Client: Which surface of the target does this nanobody cover?

The target is suppressor for copper-sensitivity C, from Enterobacterales: MKKILITFLLFFASAQVMAADPITPDQEQRAQKLIYDFLFNDPDSPRIGAKNPTLTLVVFTDYNCPYCKKFDPYLEKIVEKHPQVAVVFKFLPFRSESSLTAARDALTVWRSHPEQFMKFNETLMAKKGYHDDASIQEAQKRAGVNVSTPDDTSLVTVKRSLIIAEKLGIQGTPATLIGEGLLPGWVPFEQFDEMVTDALKNR

The starting nanobody is: QLQLVESGGGLVQAGGSMRLSCAASGSISMYLMGWHRQAPGKQRELVAAIFSDFTIYDDSVKGRFTISRDNTKNTVYLQMNSLKVEDTAVYYCARQNGVVVPKIYWGQGTQVTVSS

A model of the two together, with the target as the first chain:
Amino acid sequence: MKKILITFLLFFASAQVMAADPITPDQEQRAQKLIYDFLFNDPDSPRIGAKNPTLTLVVFTDYNCPYCKKFDPYLEKIVEKHPQVAVVFKFLPFRSESSLTAARDALTVWRSHPEQFMKFNETLMAKKGYHDDASIQEAQKRAGVNVSTPDDTSLVTVKRSLIIAEKLGIQGTPATLIGEGLLPGWVPFEQFDEMVTDALKNR
Amino acid sequence: QLQLVESGGGLVQAGGSMRLSCAASGSISMYLMGWHRQAPGKQRELVAAIFSDFTIYDDSVKGRFTISRDNTKNTVYLQMNSLKVEDTAVYYCARQNGVVVPKIYWGQGTQVTVSS
């Protein structure tokens, strides 16, 4: 009976998600289209490779994830090898607060100076260990960009990526959508290339 | 065209063990693989699923059944221990394609009959 009550803050009523109302088949189809368009057709997500691809890979990544750093060089290599392939980047900032800072800066660079995105991305991925404000600012300097304040869209994009990854059962990074499959984690480039080649044959 | 072929079913006494196999004609490594079962007059239900190193079990089989895979052989297994009469069903292997729009490929099924 001796409990100390903490006074409520002025606001933040949690929006309770109502228990699952049945979704109609039409509503499910609409939701799947929205997810598809976010994954493959989102202009606010960075992309490299083919302008009119026959296969688009979607990579879920984190600038502080060691295996993401190891996997990242494969992305330019795969689009150079396969001129019909594109890669879309989705950031899941799981590792630390600086994962979010780096992701938002990268998304802001994509919107303002898309030609500098890959240099910024590569610099962030090349650093061993976790980023801090200094290492992120050094990466901006090396890429020839200056992000004093990340744009609001960058946060919306990261939040949407987290929601969609959760819905798709993606719990870790790196993770790569390849055709109708999902590659969890890192593999040697030869195996990655074989998976991409097989997906191209099935198109 | 993907083919999934189950084997290993049959008659077993209650309390016994049985191992089911599912041979796929194509790669399984990037897909959610699962075992489902359908008892007479009932709907098909999930028994176990595996993706990468993650596994999910129906509560009715947890601790008794183990799903596993061998990606080099494109084969999924279901080890069934401490079998009960209630486990009697046709067991189906499944592969789920499509991350956004799921499409499930089914095997033809294998009968498991548990007698008391």

Consultant: A largely hydrophobic patch of strands and nearby helices. With each chain numbered sequentially, binder M30 and G98 make backbone hydrogen bonds to target L182 and E180, respectively, while CDR3 valines meet target Q32, I35, L168 and L177. All structures and outcomes here are computed, not measured.

Client: Is V100→Y with V101→G predicted to strengthen or weaken binding?

Consultant: To weaken it greatly. Both valines touch target Q32, and V100 also touches target I35; the variant has no reliable pose. Tyrosine may crowd the site, or glycine may loosen the loop.

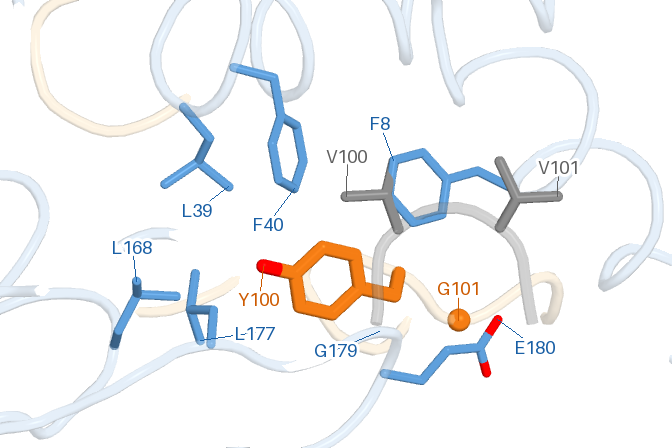
V100→Y and V101→G near target L39, F40 and L168, with old side chains gray, new ones orange and target residues blue. Only one of the repeated predictions is pictured each time, with dashes for its possible hydrogen bonds; the discussion ignores those that don't recur across predictions.

Client: For V101→P, which way does binding move?

Consultant: Sharply downward, in the prediction. Valine rests on target Q32, whereas the proline variant cannot be placed confidently. Proline's ring may restrict the CDR3 backbone unfavorably.

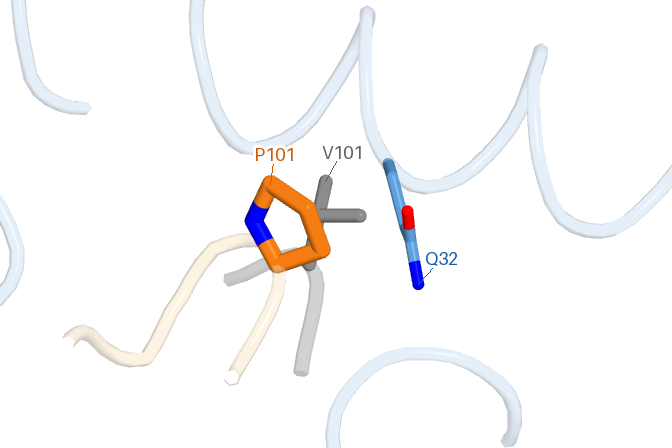
V101→P beside target Q32.

Client: Hypothetically, would L32→P with I104→L make binding worse or better?

Consultant: Better, as modelled, making this the running best. Neither original residue holds a steady contact. Now P32 in CDR1 meets target F8 and F12, and L104 in CDR3 meets target F11 and F12. Binder F54 also gains target I4, and binder Q96 gains target F11. Burying this greasy N-terminal stretch probably helps, though neither mutation can be credited alone.

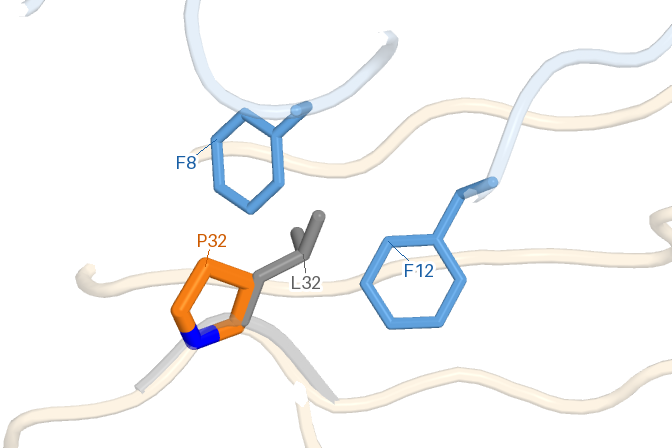
L32→P near target F8 and F12, with the old binder laid onto the new pose.

Client: Does binding survive V100→I intact?

Consultant: Yes, predicted binding is about the same. Isoleucine keeps target Q32 and I35 and adds Y36 and L39. Its extra carbon seems to fit without benefit, so the running best keeps valine.

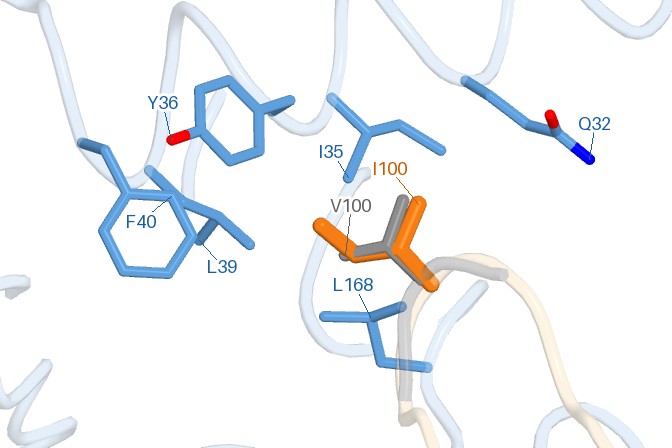
V100→I among target Q32, I35, Y36 and L39.

Client: I need something at least as good as the running best. Does Q96→F with V100→H clear that bar?

Consultant: No, it is predicted to fall far short, with no dependable pose. Binder Q96 hydrogen-bonds to the backbone of target T7, which a phenylalanine side chain cannot do. Histidine may also be too polar or bulky beside target I35.

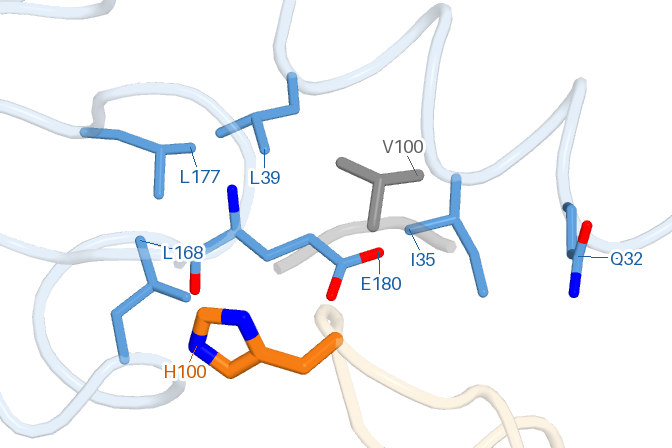
V100→H near target Q32, I35 and L39.

Client: What happens to affinity with P32→Y and V100→T?

Consultant: Predicted affinity falls steeply, and the placement becomes uncertain. Tyrosine may not fit where proline meets target F8 and F12. Threonine keeps valine's shape but brings a hydroxyl toward target I35. Either could be responsible.

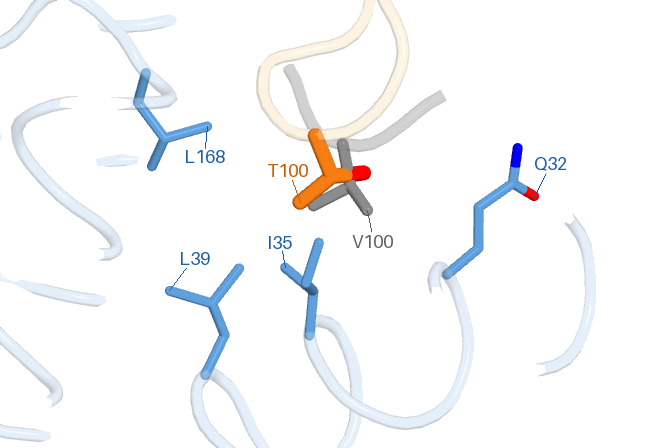
V100→T near target Q32, I35 and L39.

Client: Should F54→G with L104→Y strengthen or weaken binding?

Consultant: It is predicted to weaken it severely, leaving no trustworthy pose. Glycine removes the CDR2 side chain lying against target I4, while tyrosine may be too large for leucine's place by target F11 and F12.

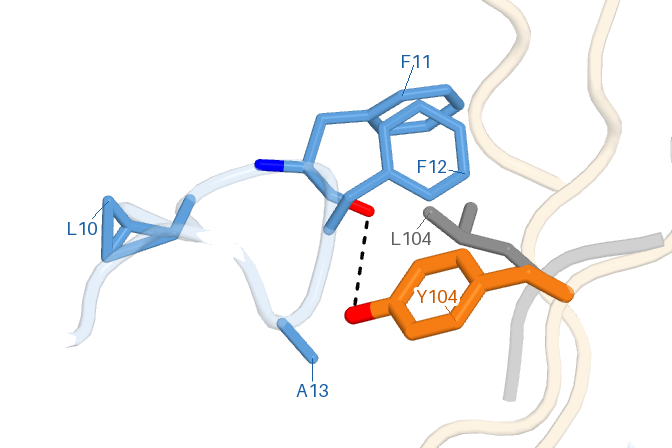
L104→Y beside target L10, F11 and F12.

Client: In which direction does Y31→T take binding?

Consultant: Far downward, by prediction. This CDR1 ring lies against target E180 and G181. Threonine is probably too short to cover them, though the modelled complex is too uncertain to show it.

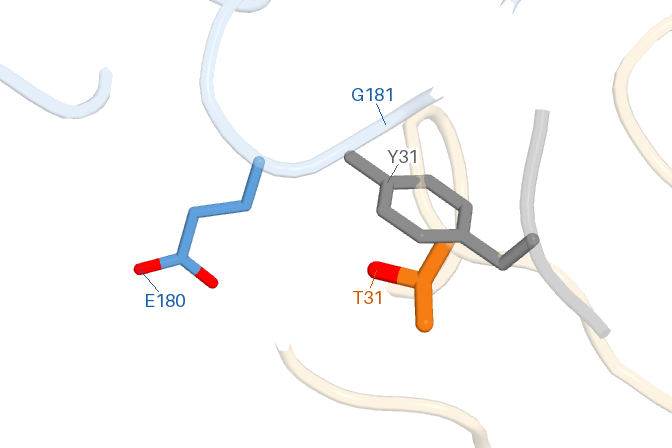
Y31→T beside target E180 and G181.

Client: Would F54→M with N97→Y make a worse binder or a better one?

Consultant: Much worse, as computed, with no settled pose. Binder N97 hydrogen-bonds to target E180, and the larger tyrosine is unlikely to preserve that geometry. Methionine also replaces the ring touching target I4, so the effects are entangled.

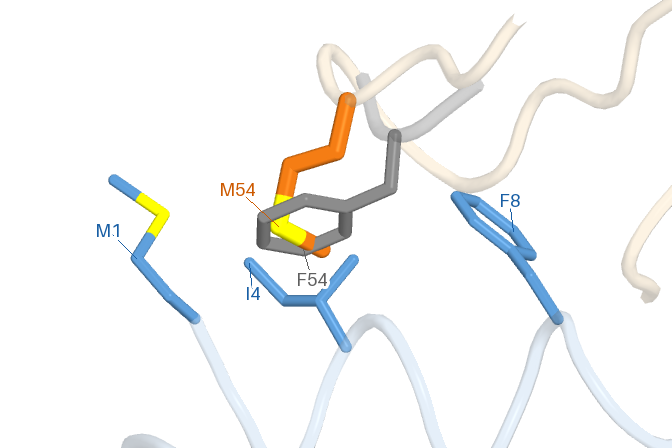
F54→M near target M1, I4 and F8.

Client: Does binding come through Y31→N with I50→V intact?

Consultant: No, predicted binding weakens greatly. Binder N31 hydrogen-bonds to the backbone of target E180, replacing the ring's packing, and binder V99 gains target G181. Binder position 50 only grazes target F8 either way. Given the threonine result, losing the ring is the likelier cause.

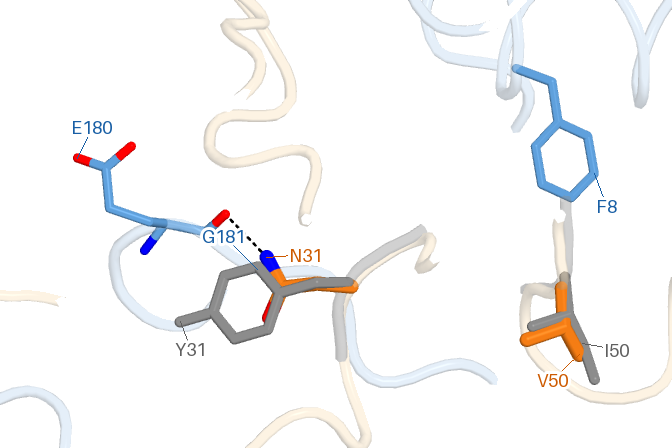
Y31→N and I50→V with target F8, E180 and G181.

Client: Does G98→R at least match the running best?

Consultant: No, it is predicted to fall well below it, with no reliable placement. Binder G98 bonds backbone to backbone with target E180, and that close approach may need glycine's flexibility or small size.

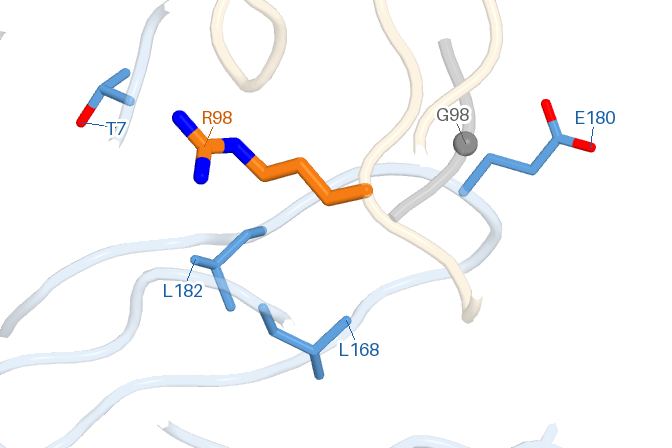
G98→R near target L168, E180 and L182.

Client: How does affinity respond to F54→S with K103→R?

Consultant: Predicted affinity rises, and this becomes the running best. Binder K103 has no steady contact, but R103 forms a salt bridge with target E180. Binder S54 gives up packing on target I4 and only brushes K2. The charge pair plausibly drives the gain, though no variant isolates it.

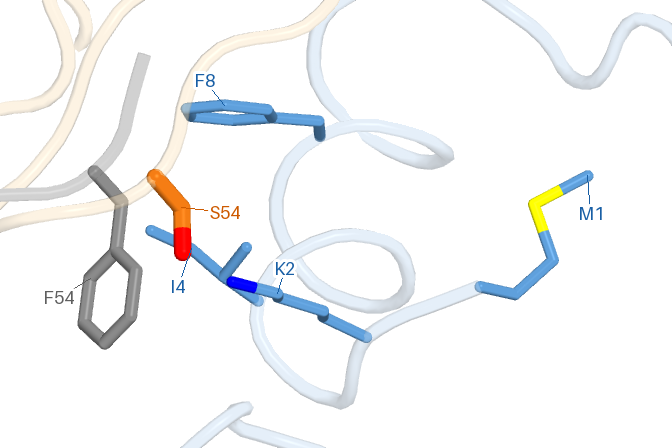
F54→S near target K2, I4 and F8.

Client: Is Y31→F with F51→P expected to strengthen or weaken binding?

Consultant: It is expected to weaken it. Binder F31 still covers target E180 and G181, but proline loses the contacts F51 makes with target I4, F8 and L182. The pose shifts, and binder P32 loses target F8. That points toward the CDR2 proline.

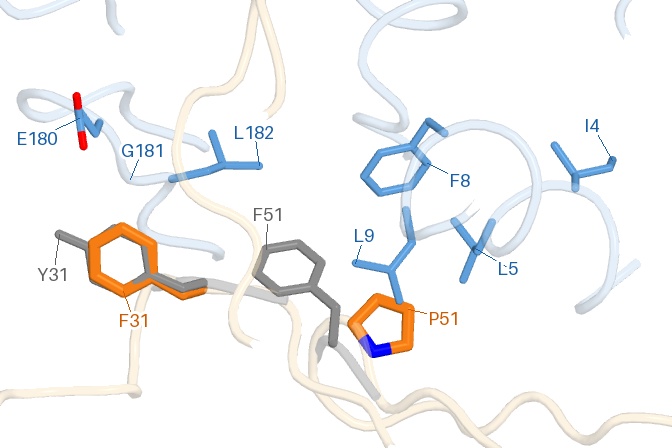
F51→P and Y31→F with target I4, F8, E180, G181 and L182.

Client: Which way does binding go with Y31→F and I56→V?

Consultant: Neither way, in the prediction, so the running best stands. Binder F31 again keeps both contacts, while the shorter V56 leaves target F8 and just skims L5. Tyrosine's hydroxyl looks dispensable, which further implicates proline in the previous variant.

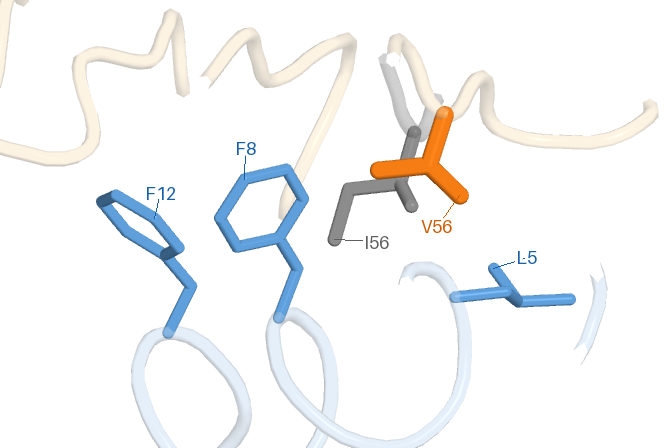
I56→V near target L5, F8 and F12.

Client: Would A49→V with N97→K leave binding better or worse?

Consultant: Far worse, as modelled. Lysine still touches target E180 but loses asparagine's hydrogen bond, and binder F51 loses target L182. Binder V49 keeps target F8 and, along with binder P32 and H36, gains target F11. Apparently neither added packing nor a complementary charge makes up for the losses.

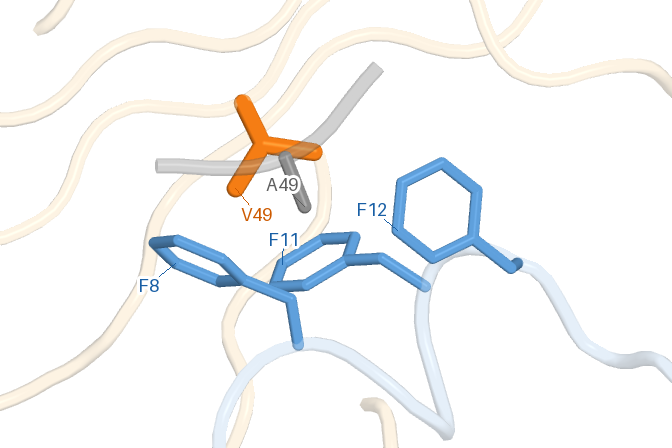
A49→V near target F8, F11 and F12.

Client: Does binding hold up under S29→M?

Consultant: Yes, and it is predicted to improve, giving a new running best. Serine scarcely reaches target M195, whereas methionine settles against target L183 and V187. Its long nonpolar side chain probably extends the hydrophobic contact of neighboring binder M30.

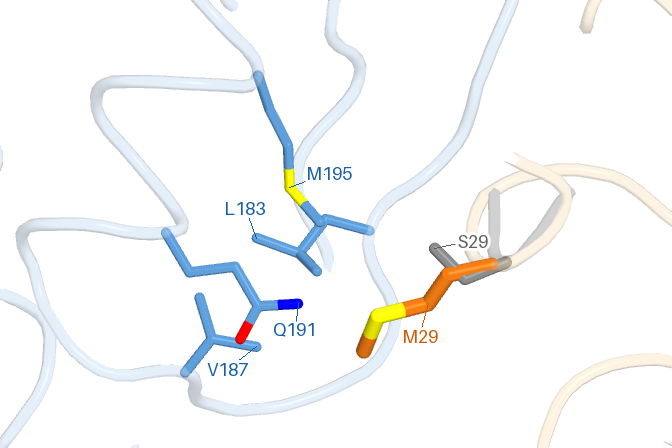
S29→M near target L183, V187 and M195.

Client: Which design is best overall?

Consultant: The one carrying S29→M, L32→P, F54→S, K103→R and I104→L, predicted to bind far better than the start: QLQLVESGGGLVQAGGSMRLSCAASGSIMMYPMGWHRQAPGKQRELVAAIFSDSTIYDDSVKGRFTISRDNTKNTVYLQMNSLKVEDTAVYYCARQNGVVVPRLYWGQGTQVTVSS

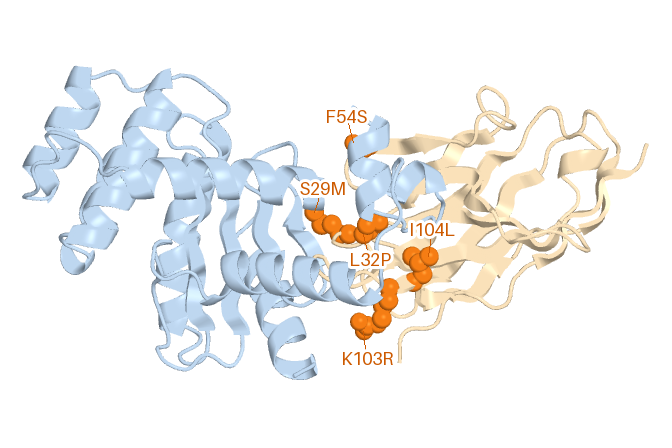
The final complex, with the target pale blue, the binder pale orange and side chains that differ from the start as orange spheres.

Client: What does this target want from a binder?

Consultant: The predictions favor nonpolar cover over the target's strands: binder M29 and M30 around target L183, and binder F51 on target L182 and P184. Around target E180, they favor an aromatic ring at binder position 31, hydrogen bonds from N97 and G98, and a salt bridge from R103. Against the target's Q32 and I35 helix, they favor valine or isoleucine at binder position 100 and valine at 101.

Binder P32 and L104 are favored as a pair, but their N-terminal partners are less certain: in the final complex, P32 meets target L9 and L104 has no steady contact.

The predictions argue against small polar residues at binder position 31, arginine at 98 and proline at 101. Paired mutations also caution against proline at 51, replacing N97, and aromatic or polar residues at 100.